# Mutating a nanobody against YhbY

Target, the ribosome assembly RNA-binding protein YhbY from Lactobacillaceae: MQLTGKQKRYLRSQANTLSPIFSVGKNGLTQNWVDEIVLALAKRELVKISLQQSADETAKEVADFIEAHSDITVAQTIGRTVVLYLPAKEDKYKKISLDLAKI

Starting nanobody: ELQLVESGGGLVQAGGSLTVSCAASGDVSRILYIGWSRQAPGKERELVAEIWRQGFTEYADTVKGRFTISRDNAKNTLYLQMNSLKPEDTAMYYCAAYVILRDGSAEDHWGQGTQVTVSG

Here is the predicted structure of the unmutated complex.
Amino acid sequence: MQLTGKQKRYLRSQANTLSPIFSVGKNGLTQNWVDEIVLALAKRELVKISLQQSADETAKEVADFIEAHSDITVAQTIGRTVVLYLPAKEDKYKKISLDLAKI
Amino acid sequence: ELQLVESGGGLVQAGGSLTVSCAASGDVSRILYIGWSRQAPGKERELVAEIWRQGFTEYADTVKGRFTISRDNAKNTLYLQMNSLKPEDTAMYYCAAYVILRDGSAEDHWGQGTQVTVSG
Repeated sequence: MQLTGKQKRYLRSQANTLSPIFSVGKNGLTQNWVDEIVLALAKRELVKISLQQSADETAKEVADFIEAHSDITVAQTIGRTVVLYLPAKEDKYKKISLDLAKI
Repeated sequence: ELQLVESGGGLVQAGGSLTVSCAASGDVSRILYIGWSRQAPGKERELVAEIWRQGFTEYADTVKGRFTISRDNAKNTLYLQMNSLKPEDTAMYYCAAYVILRDGSAEDHWGQGTQVTVSG
């Protein structure tokens, strides 16, 4: 999914208040882990993940893996966090995606 | 098949404390997150607190600092400790889990609820 610069700035502003709900640790990256993130995004549209100190990967490597194994858009990588966006398919969960459509 | 049974509701005075419990049985291995929602008469059901598989927690702003979610994985039991209760916390409290299905999709499973009444 292609996002404009204005849309990315909006997602980053919305992500500033989020706490992580997923982490990357010593177990690394798997398709199953990405699939669970997709399921979370189906209700949230925007989530933040963190890299534990035990993780061998960089934030860029995590972001590249997620984009290669899903339809998720990486909205931001900063320090040891990655912000992920996926528009919800069910109308009752569309919130951020509706905001983005106005921008 | 997953089953969720809430307990521990009751009548409590404003400023008091109460713990509600949710016993999970069946296939608990597929729960992505589990938490509490509440519904007051005439209002929509609202999220209160949830805990994710990896241990991250989230709270509604209205309960932050007063309520604590926790779980005991050995007993497959979820808890909500409610402190500094207010009359506006009066509601039916539901346990809910977001469960991964065999086809890779997910759906919510709900318990029957437990009533919490806070008298002023």

The target site combines a loop (Ser19, Pro20, Ile21), a strand (Phe22, Ser23) and helical residues, including Trp33, Glu36, Leu39, Ala40, Lys43, Arg44 and Tyr93. The binder's CDR2 covers the loop and strand, CDR3 gathers around target Leu39 and Lys43, and CDR1 reaches both strand and helix. Numbering is sequential along each chain, without an antibody scheme.

All structures and effects on binding here are computed predictions, not laboratory measurements. Each mutant is compared with its parent, the best design so far.

## 1. Gln54Tyr + Glu58Phe

Problem: What happens when two polar CDR2 residues become aromatic?

Solution: Gln54Tyr + Glu58Phe ranks far lower. In the parent, Gln54 hydrogen-bonds to target Ser23, while Glu58 lies against target Ile21 and forms a salt bridge with Arg44. No reliable pose emerges for the mutant, so neither mutation can be singled out.

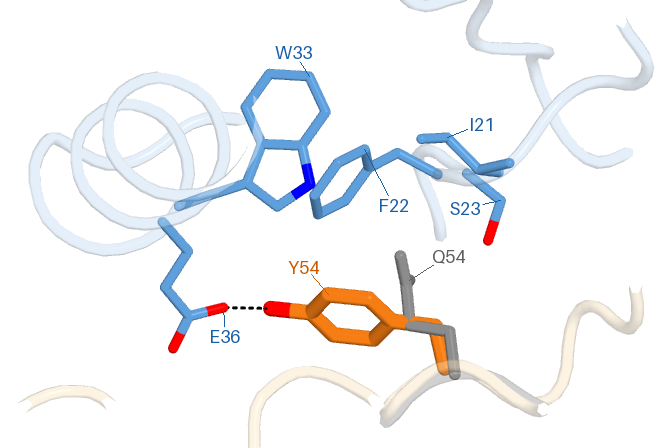
Gln54Tyr near target Ser23 and Trp33, with the old side chain gray, the new one orange and target residues blue. In every panel, a dashed line is a polar contact in that particular model; the text goes by what most predictions agree on, which may be fewer bonds.

## 2. Phe56Asp + Ala106Gly

Problem: How do an acid in CDR2 and a glycine in CDR3 fare?

Solution: The predicted effect of Phe56Asp + Ala106Gly is strongly negative. The parent's Phe56 covers target Pro20 through Ser23, and its Ala106 meets target Leu39. Losing nonpolar surface may matter, but the mutant cannot be placed reliably.

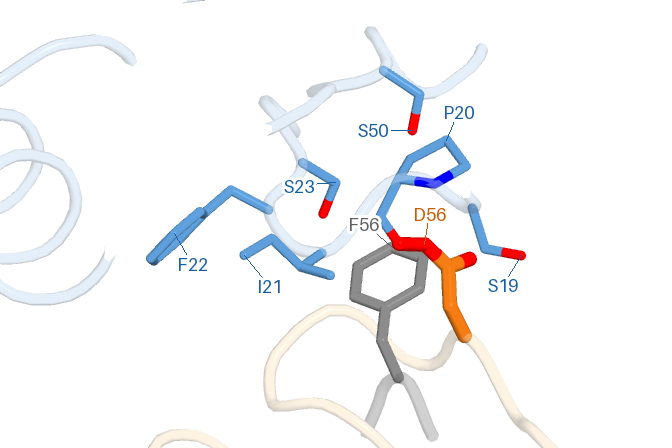
Phe56Asp beside target Pro20, Ile21, Phe22 and Ser23.

## 3. Phe56Asn + Thr57Leu

Problem: What about a neutral amide at CDR2 position 56, with leucine next door?

Solution: Phe56Asn + Thr57Leu ranks far higher and becomes the parent. Asn56 still rests against target Pro20 and Ile21, and adds hydrogen bonds to the Pro20 backbone and Ser23. Leu57 grazes target Ser19, whereas Thr57 had no lasting contact.

Binder Gln54 trades its bond to the target's Ser23 side chain for one to Trp33, and binder Arg53 gains packing against target Glu36. The amide plausibly satisfies polar groups that a phenyl ring cannot, although the two mutations share the credit.

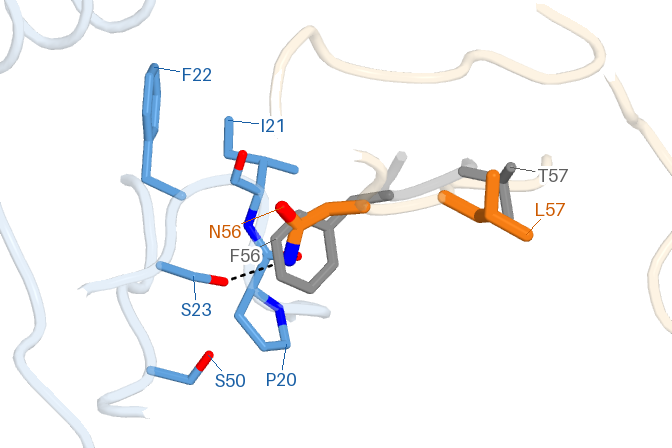
Phe56Asn + Thr57Leu with target Pro20, Ile21 and Ser23.

## 4. Val28Ile

Problem: Does an extra carbon at CDR1 position 28 matter?

Solution: Val28Ile ranks about level, so the parent stays. Neither side chain steadily engages the target. Binder Leu32 loses contact with target Phe22 at no apparent cost.

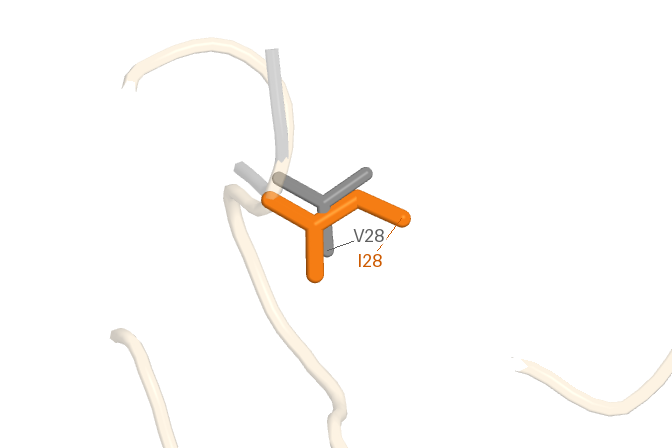
Val28Ile, with no target residue near enough to draw.

## 5. Gln54Trp

Problem: How does tryptophan suit CDR2 position 54?

Solution: Gln54Trp is far inferior by the score. Glutamine hydrogen-bonds to the target's Ser23 backbone and Trp33; the new ring instead lies against target Phe22, Trp33 and Glu36. That packing apparently cannot replace the two bonds.

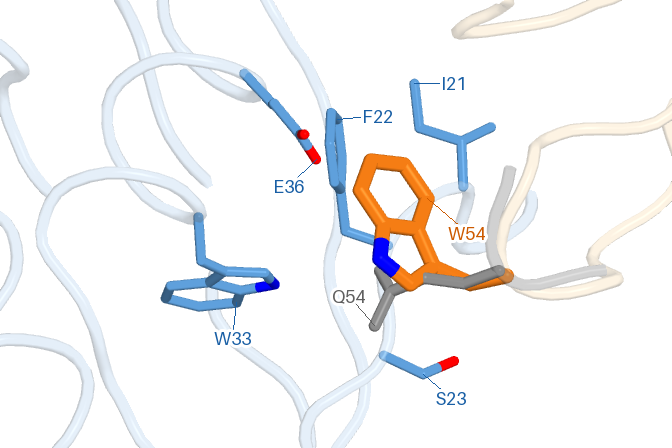
Gln54Trp among target Phe22, Ser23, Trp33 and Glu36.

## 6. Trp52Leu + Gln54Leu

Problem: What follows from placing two leucines in CDR2?

Solution: Trp52Leu + Gln54Leu ranks much lower. Trp52 spans target Ile21, Phe22 and Ala40, but Leu52 reaches only Ile21. Leu54 lines target Pro20 through Ser23 without glutamine's hydrogen bonds. The pose shifts, and binder Tyr33 loses its bond to target Lys43. New packing elsewhere seems not to compensate.

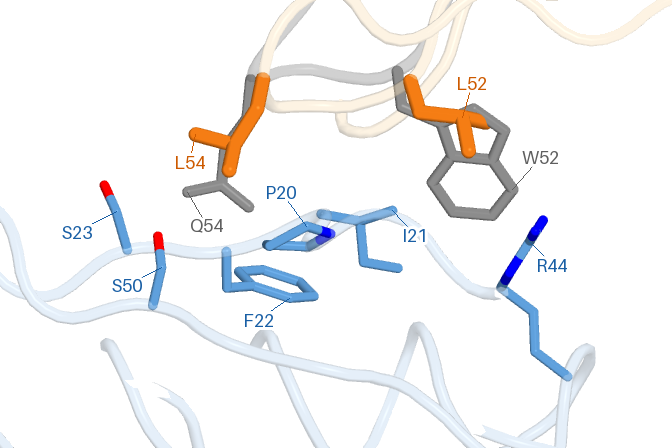
Trp52Leu + Gln54Leu near target Ile21, Phe22 and Ser23, with the parent laid onto the new pose.

## 7. Leu32Asn + Tyr98Trp

Problem: How does a CDR1 amide combine with a larger CDR3 ring?

Solution: For Leu32Asn + Tyr98Trp, the predicted effect is sharply negative. The parent's Leu32 contacts target Phe22 and Glu36. Its Tyr98 sits against target Leu39 and Lys43 and hydrogen-bonds to the Leu39 backbone. Either fit could be disrupted, but the mutant's pose is uncertain.

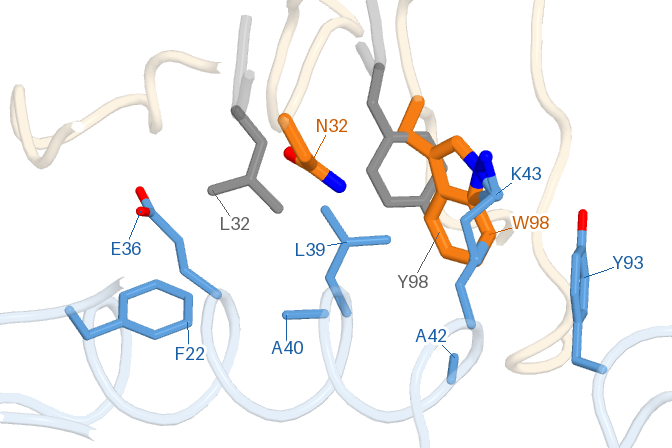
Leu32Asn + Tyr98Trp with target Phe22, Glu36, Leu39 and Lys43.

## 8. Leu32Asp + Asp108Arg

Problem: What if CDR1 gains a charge and CDR3 reverses one?

Solution: Leu32Asp + Asp108Arg is greatly inferior by the score. In the parent, Leu32 touches target Glu36, and Asp108 forms a salt bridge with target Lys43. Both mutations would bring like charges together, though without a dependable pose repulsion remains an inference.

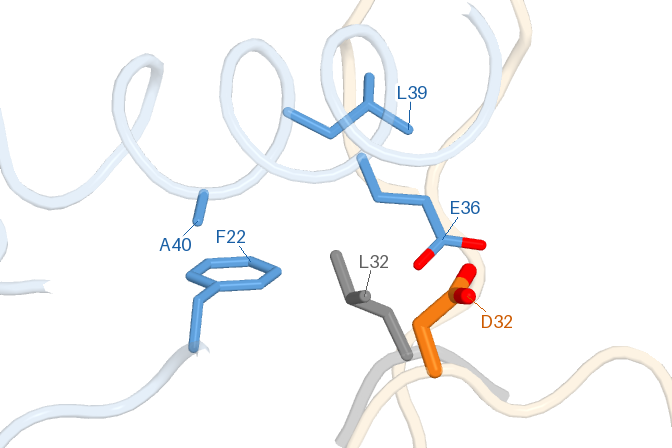
Leu32Asp laid onto the parent's pose, near target Phe22 and Glu36.

## 9. Arg53His + Asn56Leu

Problem: How do histidine and leucine serve at these CDR2 positions?

Solution: Arg53His + Asn56Leu ranks far below the parent, and its placement is unresolved. Histidine, shorter and mostly neutral, probably cannot keep arginine's salt bridge to target Glu36. Leucine's side chain cannot make asparagine's hydrogen bonds to target Pro20 and Ser23.

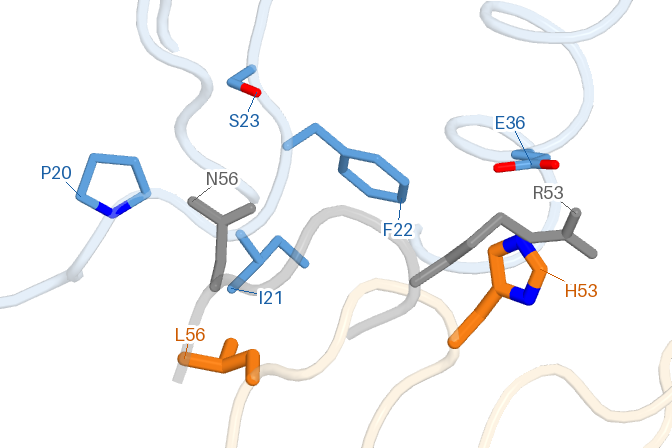
Arg53His + Asn56Leu beside target Pro20, Ser23 and Glu36.

## 10. Leu32His + Trp52Leu

Problem: What if CDR1 gains a ring while CDR2 gives one up?

Solution: Leu32His + Trp52Leu has a strongly negative predicted effect. Both original residues contact target Phe22, so the pair may thin the hydrophobic cover there. No trustworthy pose confirms this.

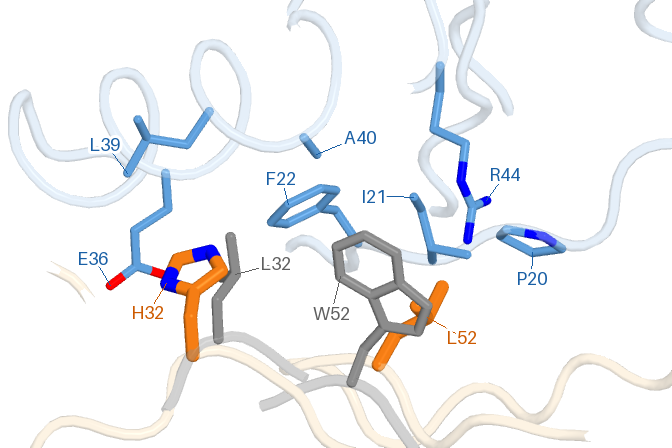
Leu32His + Trp52Leu laid onto the parent's pose, near target Ile21, Phe22 and Ala40.

## 11. Leu32Tyr + Ala106Tyr

Problem: What do added tyrosines in CDR1 and CDR3 do?

Solution: By the score, Leu32Tyr + Ala106Tyr is far inferior. Leu32 already meets target Phe22 and Glu36, and Ala106 meets target Leu39. Larger rings might crowd these spots, but the mutant's arrangement is too uncertain to tell.

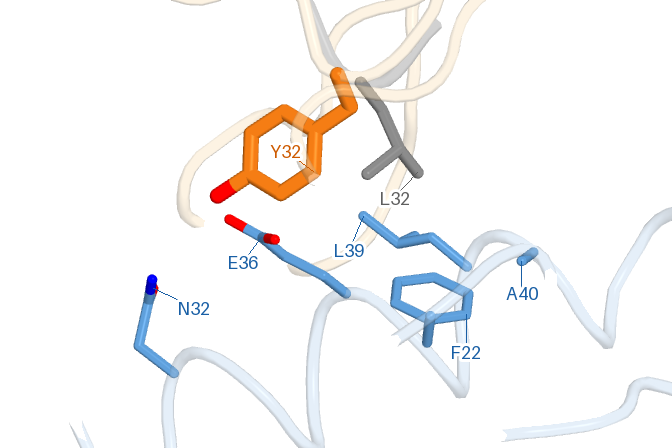
Leu32Tyr laid onto the parent's pose, near target Phe22, Glu36 and Leu39.

## 12. Arg53Asn + Asn56Leu

Problem: How does Leu56 fare with an amide at CDR2 position 53?

Solution: Arg53Asn + Asn56Leu ranks much lower and yields no convincing pose. It removes the charge that pairs with target Glu36 and the amide that bonds to target Pro20 and Ser23. Because mutant 9 also carries Leu56, arginine's own importance stays unsettled.

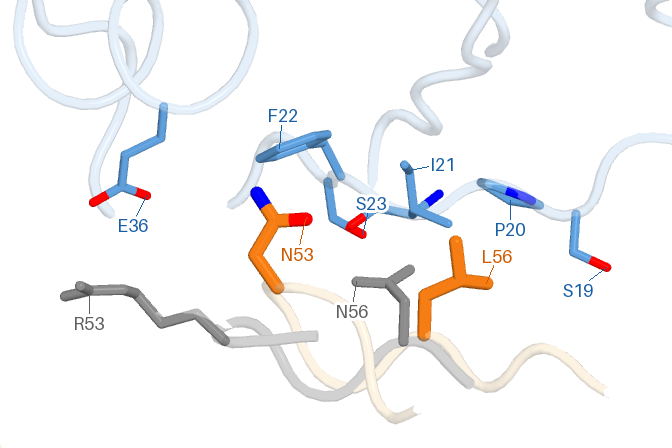
Arg53Asn + Asn56Leu laid onto the parent's pose, near target Pro20, Ser23 and Glu36.

## 13. Asp103Ser

Problem: Does removing this CDR3 charge matter?

Solution: The predicted effect of Asp103Ser is roughly neutral, and the parent is kept. Neither residue holds a contact with the target, which probably explains the indifference.

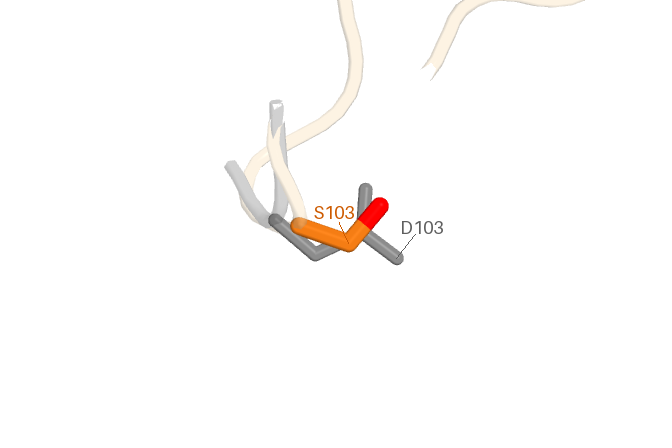
Asp103Ser, with no target residue within drawing range.

## 14. Tyr33Asp + Asn56Tyr

Problem: What comes of an acid in CDR1 and a ring in CDR2?

Solution: Tyr33Asp + Asn56Tyr ranks far lower. Asp33 replaces tyrosine's hydrogen bond to target Lys43 with a salt bridge, and binder Glu50 also pairs with that lysine. However, Tyr56 covers target Ser19 through Ile21 without asparagine's hydrogen bonds, and binder Gln54 loses its bond to target Trp33. These losses may outweigh the new charge pairs.

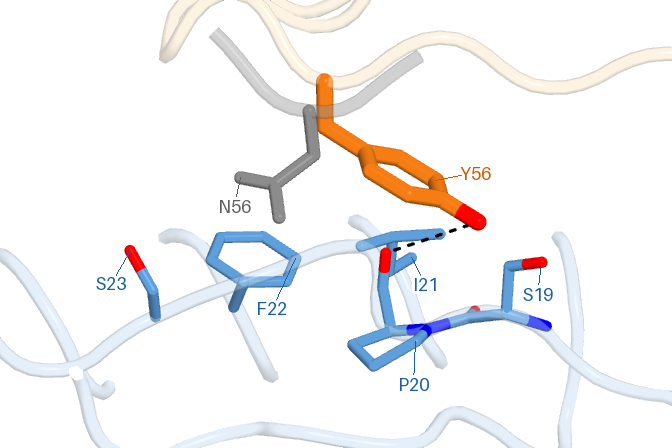
Asn56Tyr alongside target Ser19 through Ser23.

## 15. Trp52Leu + Gln54Ser

Problem: What happens when two CDR2 side chains shrink?

Solution: Trp52Leu + Gln54Ser is much inferior by the score, with no reliable pose. Leucine offers less surface to target Ile21, Phe22 and Ala40, and serine may be too short to link target Ser23 and Trp33.

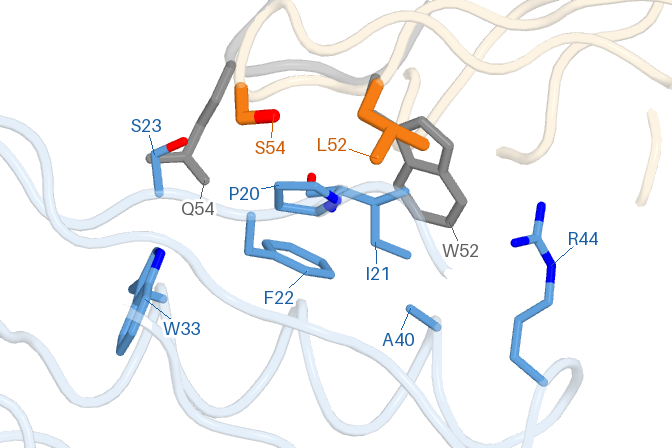
Trp52Leu + Gln54Ser laid onto the parent's pose, near target Phe22, Ser23 and Trp33.

## 16. Val28Ile + Tyr33Met

Problem: How does Val28Ile fare with methionine at CDR1 position 33?

Solution: Val28Ile + Tyr33Met ranks higher and becomes the parent. Met33 only brushes target Lys43, giving up tyrosine's hydrogen bond, while binder Asp108 gains one to target Tyr93. Binder Leu32 and Ile100 lose contact with target Phe22 and Glu36, respectively. Since Val28Ile alone changes little, methionine is the likelier contributor, perhaps by letting its neighbors settle differently.

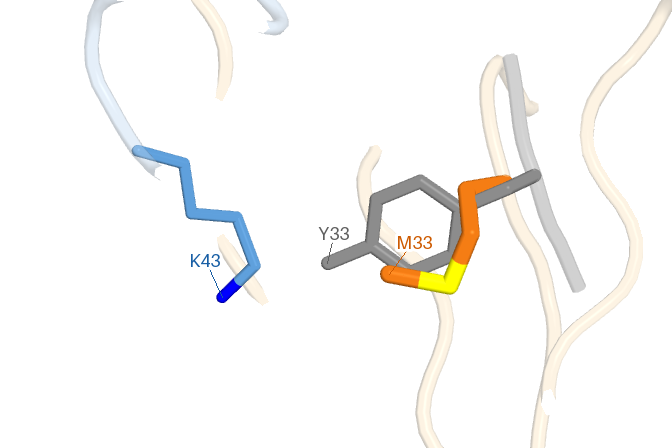
Tyr33Met next to target Lys43.

## 17. Glu58Val

Problem: What if valine replaces the acid at CDR2 position 58?

Solution: The predicted effect of Glu58Val is positive, and the mutation is kept. A salt bridge with target Arg44 gives way to faint contact with target Ser19 and Ile21, while binder Glu50 still pairs with Arg44. The contacts alone do not explain the gain.

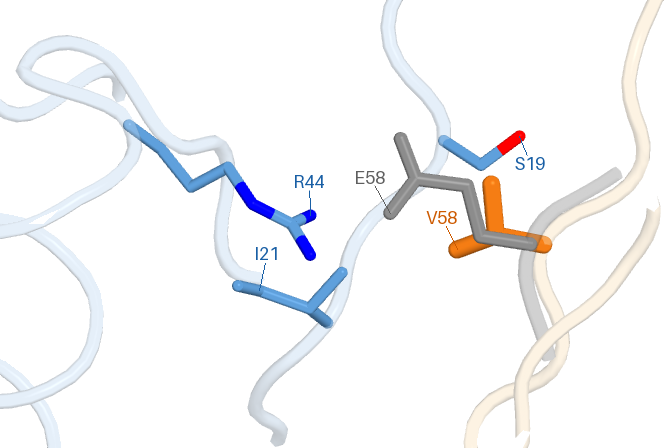
Glu58Val with target Ser19, Ile21 and Arg44.

## What YhbY wants from a binder

The best design, Val28Ile + Tyr33Met + Phe56Asn + Thr57Leu + Glu58Val, ranks far higher than the start and has a confidently predicted interface.

Final sequence: ELQLVESGGGLVQAGGSLTVSCAASGDISRILMIGWSRQAPGKERELVAEIWRQGNLVYADTVKGRFTISRDNAKNTLYLQMNSLKPEDTAMYYCAAYVILRDGSAEDHWGQGTQVTVSG

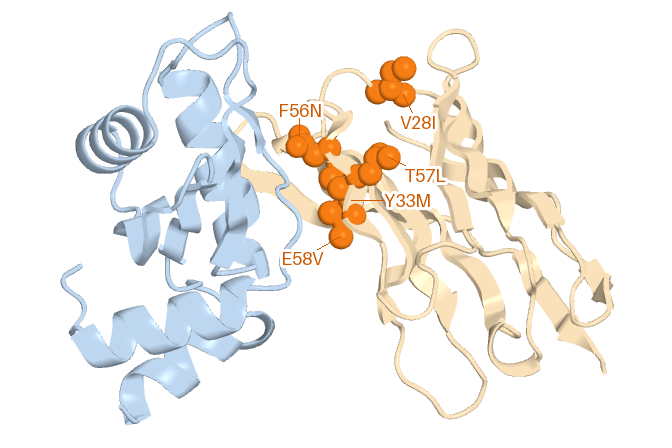
The final complex, with the target pale blue, the binder pale orange and side chains that differ from the start as orange spheres.

In CDR2, the predictions favor a large aromatic, Trp52, over target Ile21, Phe22 and Ala40. Beside it they favor neutral amides: Gln54 bonding to the target's Ser23 backbone and Trp33, and Asn56 bonding to target Ser23.

On the helical side, binder Tyr98, Ile100 and the small Ala106 surround target Leu39, while binder Leu32 rests against target Glu36. Binder Glu50, Arg53 and Asp108 complement the charges of target Arg44, Glu36 and Lys43, respectively. Some polar contacts appear dispensable, since the best design has nonpolar Met33 and Val58.

The predictions disfavor exchanging the CDR2 amides for rings or leucine, shrinking Trp52, making Leu32 polar or bulky, and bringing like charges together. Apart from Gln54Trp, these warnings rest on paired mutations, so each position's share remains uncertain.